Engineer: How does a small protein grip a site where aromatic rings sit among polar side chains and exposed loop backbone? The target is a Leptospira aldo/keto reductase, and the binder has 79 residues.

Target: MISSLTLGTVQFGLQYGIANQVGQISLGEASNILQEAWENGVRTLDTAVAYGESEQVLGQIGVNDWSVVSKLPPLPTDVSLVHEWVDSTIASSLSRLKVNNLAGLLLHNSANLLEEKGEELYAALARLKRQGIVKKIGISIYDVKDIDSYLAKYELDIVQLPLNVFDRRLIRSGRIDQFTAMGIEIHVRSVFLQGLLLMESKFRPPYFNQWATLLSKWDDWILQNQITRLEASLGFVGSVSGIDKIIVGVDSRAHLSEIIENSVRNRLLEIPDEISSEDPNLILPYNWKS

Starting binder: GVWEAPLPSDVLAQRLTREVIEEFVRRYAEETGEEVDVEEIQSIELFDPPDGYVIKVRFPDFPLRIEIKDGRVRVEREN

Predicted structure:
């Protein structure tokens, strides 16, 4: 599991604060996190142009030995020359990261490929790949069912999408073997569902009372199996065959150490199917009203 | 209250930095007349739905939701 572990970096670029500056991720703390991850075999960073100052922070630390995956923001609505915009945006990204190439480039807004300028956008990405500036191109999506529209028109190297104990749509789709056969890497995110899977019942916001039965099943299963929520959540995703990258974000070196400790335990767990949901108001955090 | 405006094209090129997010909060405060102070921001969370971005900015008493979609920015208070 360590070899597939990928460090998410949004926390380095947007100044997440728990009141004032105490406990926020400093440049020094970000550097310590990367150093510990590297020493434990992590080799891939997941970032994006949109993640505030994340790319610049990574460049200041020095990430030339890392495999860096970044994401292109949505096309401007007034873009005239898509190729020029893509080239300029990526040049700025490489400059902030202080690297000569990316291991992967994803579209953060995949819908742009299905829109009027989608063919021009794809051609620009494909050109960057032919030039060796980007080794792999792909998309970030939320529902595996959406993939057919993209695959009907385009060849992709990477698909990034959610997978966690509650959101099992990727597994239920039966498409993991298909993606592998097509040479498409699977990068999974939202492993902890924005931390909801790690929260004890008393700390959950009232918004989640709508799923009290599901959450009680999760809590009871954790207790019955004498396992931490972190170990169960990470172990669930790590037990899925055919996942190439598992993206986790951390707020501190202590959080990273805990993830690494639980990733080497390699405890095979079968978490009951009823501990899951397809309700978009639960499994899609951008819908949360909390 | 609610504030909504066209997203300047230069914002899409400049990244969603704290400075950009604070400017959206200030515009919201100016347009709605609500007392919102960027110095009281407790956390910023970025979400990446298929058609844009959602940013939740938490203050001591309430969150603001910033939606960036279809070349527009929309800021509103969540209950």
């Amino acid at each position: 599991m360590i070899s597939s572990l990928t460090l998410g970096t949004v926390q380095f670029g947007l100044q997440y604060g728990i009141a004032n500056q105490v406990g926020q991720i400093s440049l020094g703390e970000a550097s310590n996190i990367l150093q510990e991850a590297w020493e434990n075999g992590v080799r891939t960073l997941d970032t994006a142009v949109a993640y505030g100052e994340s790319e610049q922070v990574l460049g200041q630390i020095g990430v030339n030995d890392w495999s860096v995956v970044s994401k292109l923001p949505p096309l401007p609505t007034d873009v005239s020359l898509v190729h020029e915009w893509v080239d300029s945006t990526i040049a700025s990204s490489l400059s902030r990261l202080k690297v000569n190439n990316l291991a992967g480039l994803l579209l953060h807004n995949s819908a742009n490929l299905l829109e009027e300028k989608g063919e021009e956008l794809y051609a620009a990405l494909a050109r960057l790949k032919r030039q060796g500036i980007v080794k792999k191109i792909g998309i970030s999506i939320y529902d595996v069912k959406d993939i057919d529209s993209y695959l009907a028109k385009y060849e992709l190297d990477i698909v990034q999408l959610p997978l966690n104990v509650f959101d099992r749509r990727l597994i239920r789709s039966g498409r993991i073997d298909q993606f592998t056969a097509m040479g498409i890497e699977i990068h999974v995110r939202s492993v902890f569902l924005q931390g909801l899977l790690l929260m004890e019942s008393k700390f959950r916001p009232p918004y989640f009372n709508q799923w009290a039965t599901l959450l009680s099943k999760w809590d009871d299963w954790i207790l019955q199996n004498q396992i931490t929520r972190l170990e169960a959540s990470l172990g669930f995703v790590g037990s899925v065959s055919g996942i190439d990258k598992i993206i986790v974000g951390v707020d501190s070196r202590a959080h990273l150490s805990e993830i690494i400790e639980n990733s080497v335990r390699n405890r095979l767990l079968e978490i009951p199917d009823e501990i899951s949901s397809e309700d978009p108001n639960l499994i899609l955090p951008y819908n949360w009203k909390s | 209250g609610v504030w909504e405006a066209p997203l300047p094209s230069d914002v899409l090129a400049q990244r969603l930095t704290r400075e950009v997010i604070e400017e959206f909060v200030r515009r919201y405060a100016e347009e709605t007349g609500e007392e919102v102070d960027v110095e009281e921001i407790q956390s910023i969370e970025l979400f990446d739905p298929p058609d844009g971005y959602v940013i939740k900015v938490r203050f001591p008493d309430f969150p603001l939701r910033i939606e960036i979609k279809d070349g527009r920015v929309r800021v509103e208070r969540e209950n």

Analyst: It has to cover nonpolar surface while supplying partners for any polar groups it buries. Every structure and binding outcome here is computed, not measured.

Engineer: Is a binder variant with E to Q at position 45, P to K at 49, Y to R at 53 and R to E at 58 likely to harm binding?

Analyst: Yes, the predicted harm is large. Binder Y53 rests against target A50, P74 and H108 and hydrogen-bonds to H108, whereas arginine only grazes that patch. Binder E58 loses the bond to target S290's backbone. K49's backbone gains a bond to target Y142 as binder D48 loses one. Lost aromatic packing may matter, but no edit is isolated.

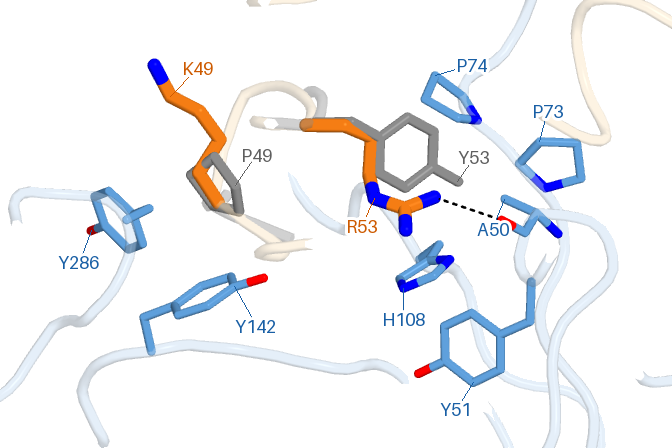
Y to R at position 53 and P to K at 49, with old side chains gray, new ones orange, and target residues including H108 and Y286 blue. In every panel, a dashed line is a polar contact in that particular model; only those that persist from model to model count as bonds in the text.

Engineer: Would our hit improve with R to H at position 15, I to E at 21, I to N at 44 and D to T at 48?

Analyst: No, a major predicted setback. In the current lead, R15 contacts target G52 and R96, and D48 hydrogen-bonds to target H108 and Y142. The variant cannot be placed reliably, so there are no new contacts to explain the result.

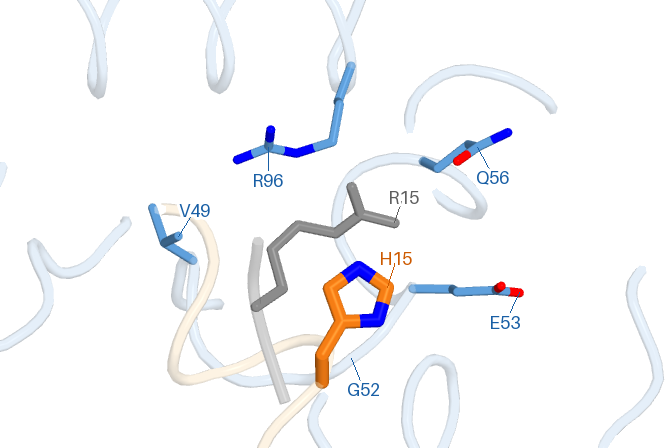
R to H at position 15, overlaid on the current lead's pose near target G52 and R96.

Engineer: If we make K to L at position 56, do we lose affinity?

Analyst: No, predicted affinity is kept. The lysine's hydrogen bond to target W288's backbone goes, while binder I44 settles against target Y16. That bond seems dispensable or compensated for. With no gain, the edit is not retained.

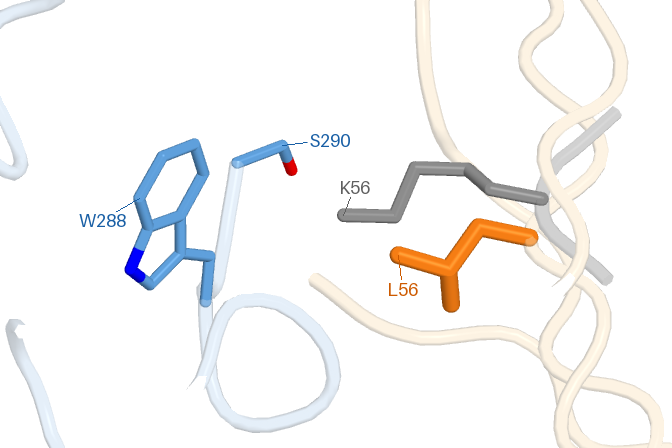
K to L at position 56 beside target W288 and S290.

Engineer: Is combining R to D at position 15, S to A at 43, V to I at 54 and E to D at 78 likely to hurt?

Analyst: Yes, modelled binding is far worse. Binder D15 has no stable partner, and I54 only brushes target Y286, where valine sat snugly. Binder D78 bonds to target S290, but R58 loses its own bond there. Any of these losses could contribute.

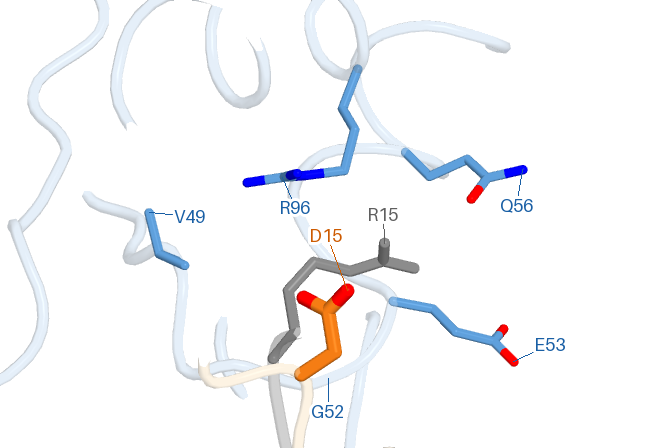
R to D at position 15 near target G52, E53 and R96.

Engineer: Would a variant with R to T at position 15, L to I at 16, F to I at 47 and G to L at 52 improve on the current lead?

Analyst: No, a large computed setback. Binder T15 and I16 both hydrogen-bond to target G52's backbone, but binder T17 loses its packing there. Position 47 gives up target Q194, and D48 its bond to target Y142. Extra hydrogen bonds evidently need not improve the overall fit.

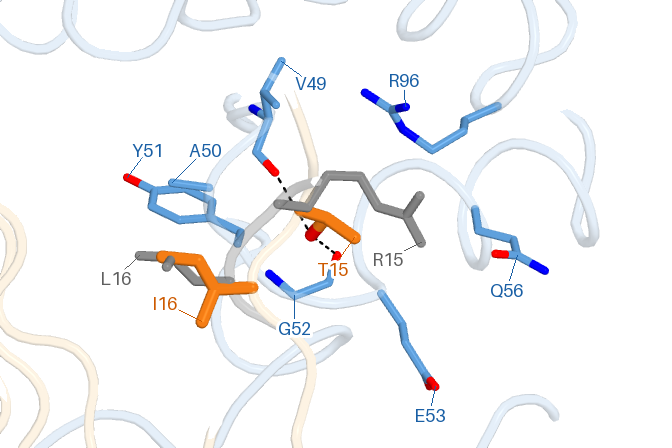
R to T at position 15 and L to I at 16 beside target V49, A50 and G52.

Engineer: Does E to I at position 45 cost affinity?

Analyst: No, affinity is expected to hold. Glutamate has no lasting target contact here and isoleucine merely skims target Q194, so little changes. The starting binder remains the current lead.

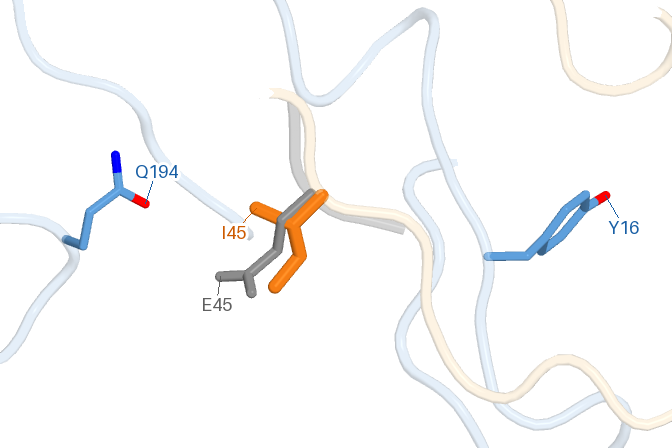
E to I at position 45 near target Y16 and Q194.

Engineer: Is R to W at position 15 likely to be harmful?

Analyst: Yes, it is predicted to weaken binding. Tryptophan still lies against target R96 and removes the pairing of positive charges, but loses the hydrogen bond to target G52's backbone. A rigid, bulky ring may suit this loop less than a flexible chain does.

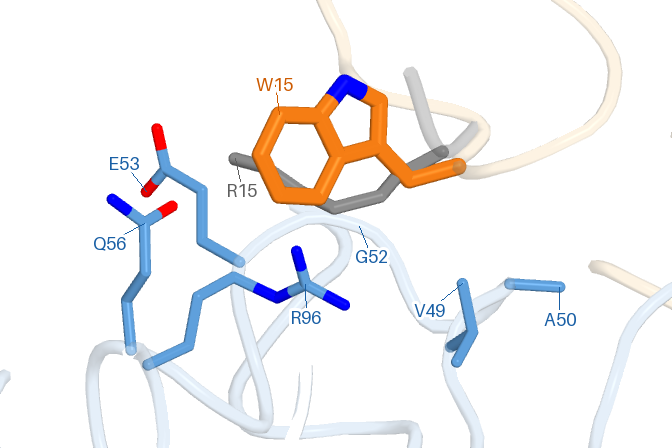
R to W at position 15 beside target G52 and R96.

Engineer: Would we improve our hit with Q to N at position 42, F to S at 47, P to E at 50 and E to Y at 78?

Analyst: No, the prediction is a severe setback. Binder P50 nestles against target Y142 and Y286. Glutamate abandons both and sits near target D146, where repulsion is plausible. Binder N42 also loses the backbone pairing with target G17, and S47 the contact with target P285, so blame cannot be apportioned.

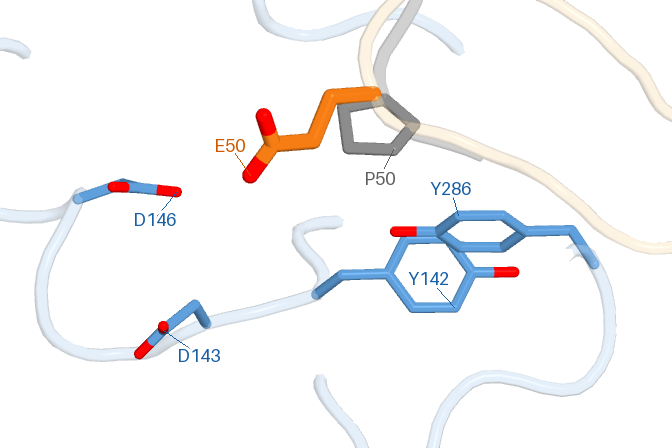
P to E at position 50 among target Y142, D146 and Y286.

Engineer: If we make Y to F at position 53, does affinity fall?

Analyst: No, computed affinity is about level, and the current lead stands. Phenylalanine loses the hydrogen bond to target H108 but still covers target A50, P74 and H108. That suggests the ring matters more than the hydroxyl.

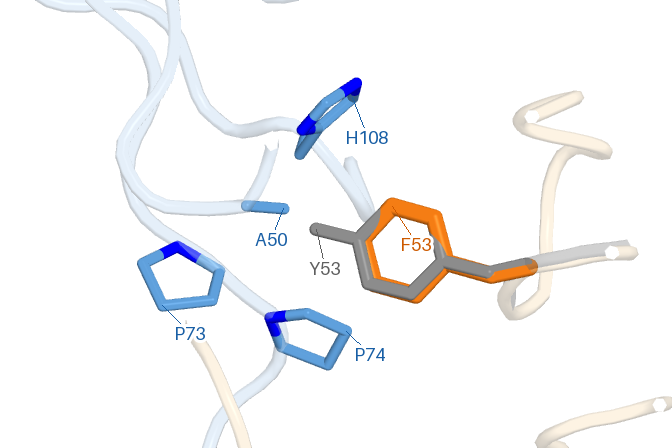
Y to F at position 53 with target A50, P74 and H108.

Engineer: Is P to L at position 49 likely to damage binding?

Analyst: Yes, the prediction is worse. Leucine still touches target Y286 and its backbone bonds to target Y142, while binder D48 loses its bond to that tyrosine, just as with lysine here. A long side chain may unsettle this loop.

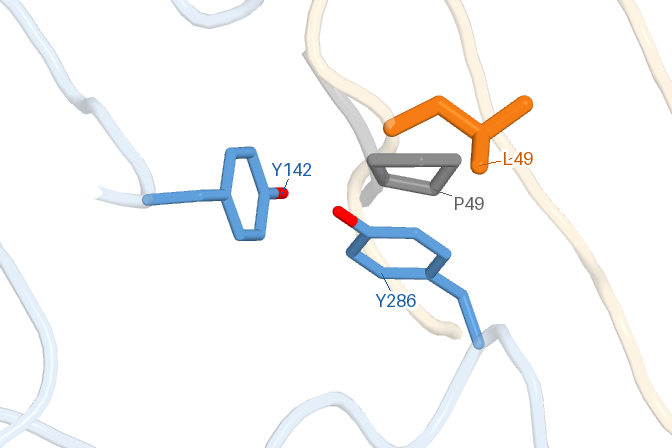
P to L at position 49 beside target Y142 and Y286.

Engineer: Would swapping in S to A at position 9, L to F at 16, D to E at 48 and R to H at 65 be an improvement?

Analyst: No, it is modelled as a lateral change and is not carried forward. Binder E48 trades hydrogen bonds to target H108 and Y142 for a salt bridge with target R189. Binder F16 leans on target A50, while H65 loses the bond to target Y286's backbone. Gains and losses may cancel.

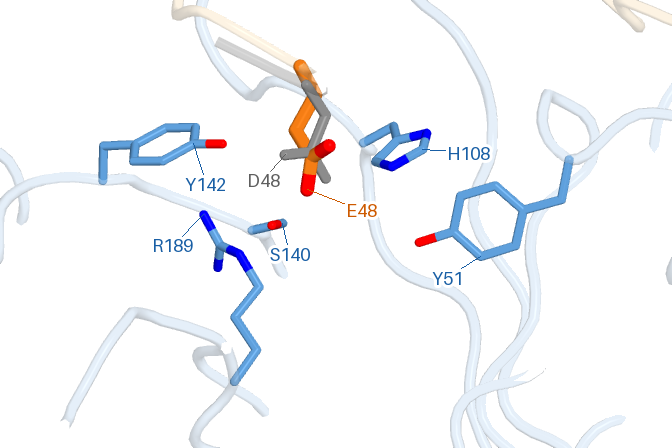
D to E at position 48 among target H108, Y142 and R189.

Engineer: If we make R to G at position 15, do we lose affinity?

Analyst: No, we gain predicted affinity, and this becomes the current lead. The bond to target G52 goes, as does the like charge beside target R96. Binder L12 now meets target P73, and A13 meets target W85 and T89. Since tryptophan also removes the charge yet fares worse, glycine's small size or backbone freedom probably lets the loop resettle.

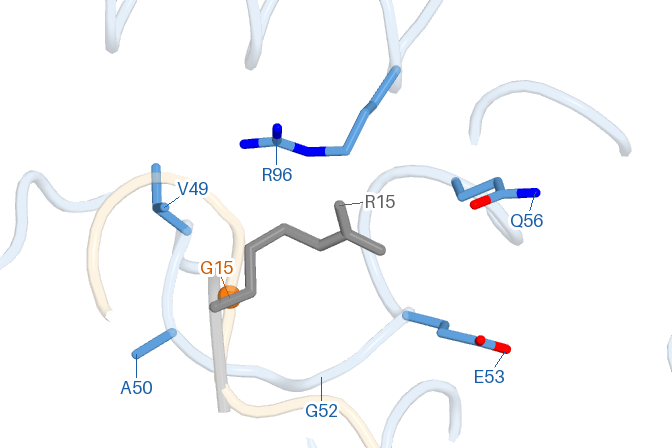
R to G at position 15 near target V49, A50 and R96.

Engineer: On that background, is E to Q at position 45 likely to be harmful?

Analyst: No, it is predicted to be neutral. Glutamine picks up contact with target Y16, apparently without benefit, so the current lead keeps glutamate.

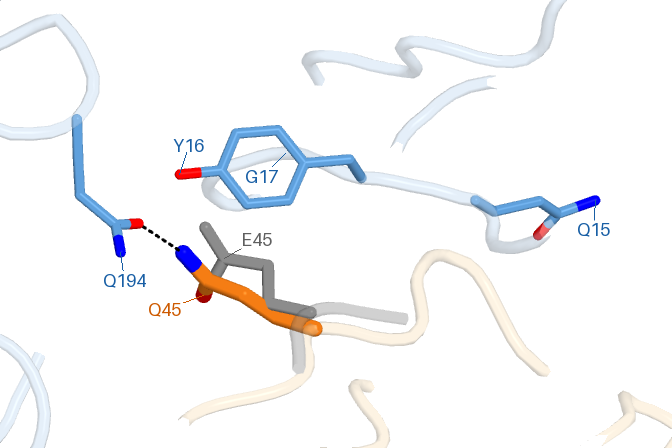
E to Q at position 45 near target Y16 and Q194.

Engineer: Would A to F at position 13, I to Y at 44, D to E at 48 and D to S at 70 improve our hit?

Analyst: No, a predicted setback. Binder F13 exchanges target W85 for S88, and Y44 loses target Y16. Binder E48 bonds to target Y51 and H108, this time without the salt bridge. The larger side chains may fit less well, though their effects are not separable.

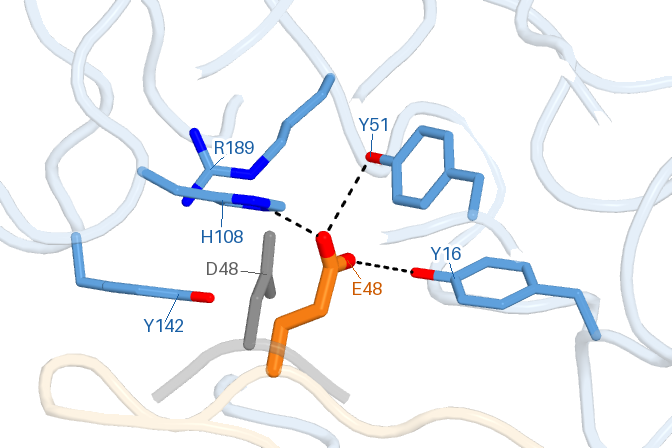
D to E at position 48 among target Y51, H108 and Y142.

Engineer: Do we lose affinity with Q to R at position 14, F to L at 47, P to A at 49 and D to N at 70?

Analyst: No, modelled affinity rises, and all four edits enter the current lead. Binder A49 stays against target Y286 while its backbone bonds to target H108 and Y142. Replacing proline frees a backbone NH, and alanine does so without the bulk of leucine or lysine. Binder L47 shifts from target P285 and Y286 to Q194, which binder E45 now hydrogen-bonds, although A13 loses its packing. Positions 14 and 70 hardly engage the target, so 47 and 49 are the likelier contributors, but neither is tested alone.

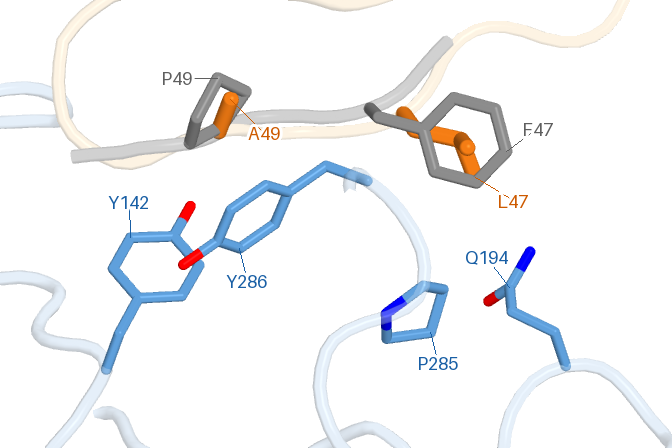
P to A at position 49 and F to L at 47 with target Y142, Q194 and Y286.

Engineer: Which design comes out best overall?

Analyst: That variant, predicted to bind better than the start, with a confidently modelled interface. It carries R14, G15, L47, A49 and N70.

Final binder: GVWEAPLPSDVLARGLTREVIEEFVRRYAEETGEEVDVEEIQSIELLDAPDGYVIKVRFPDFPLRIEIKNGRVRVEREN

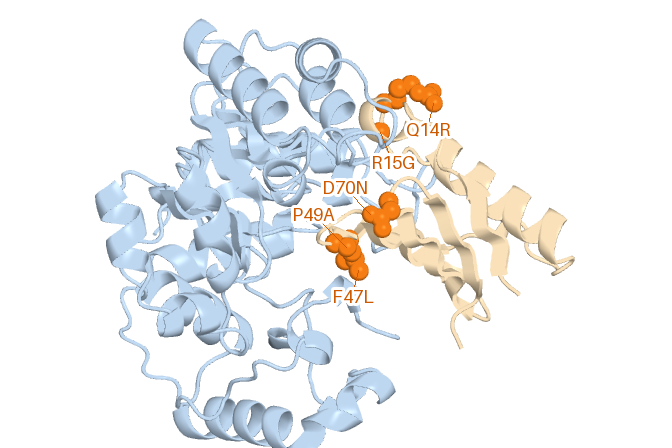
The final complex, with the target pale blue, the binder pale orange and side chains that differ from the start as orange spheres.

Engineer: What does this target want from a binder?

Analyst: The predictions favor an interface centered on binder positions 46 to 54. Leucines at 46 and 47 cover target V10, L14, Y51 and Q194, and an acid at 48 takes hydrogen bonds. A compact residue at 49, proline at 50 and valine at 54 gather around target Y286, while an aromatic ring at 53 covers target A50, P74 and H108. Beyond that core, they favor glycine at binder position 15 and retain R58 and R65 bonding to target backbone, with 45 and 56 more tolerant.

Single edits argue against tryptophan at 15 and leucine at 49. Arginine at 53 and an acid at 50 also look worth avoiding, though that evidence comes only from combined edits.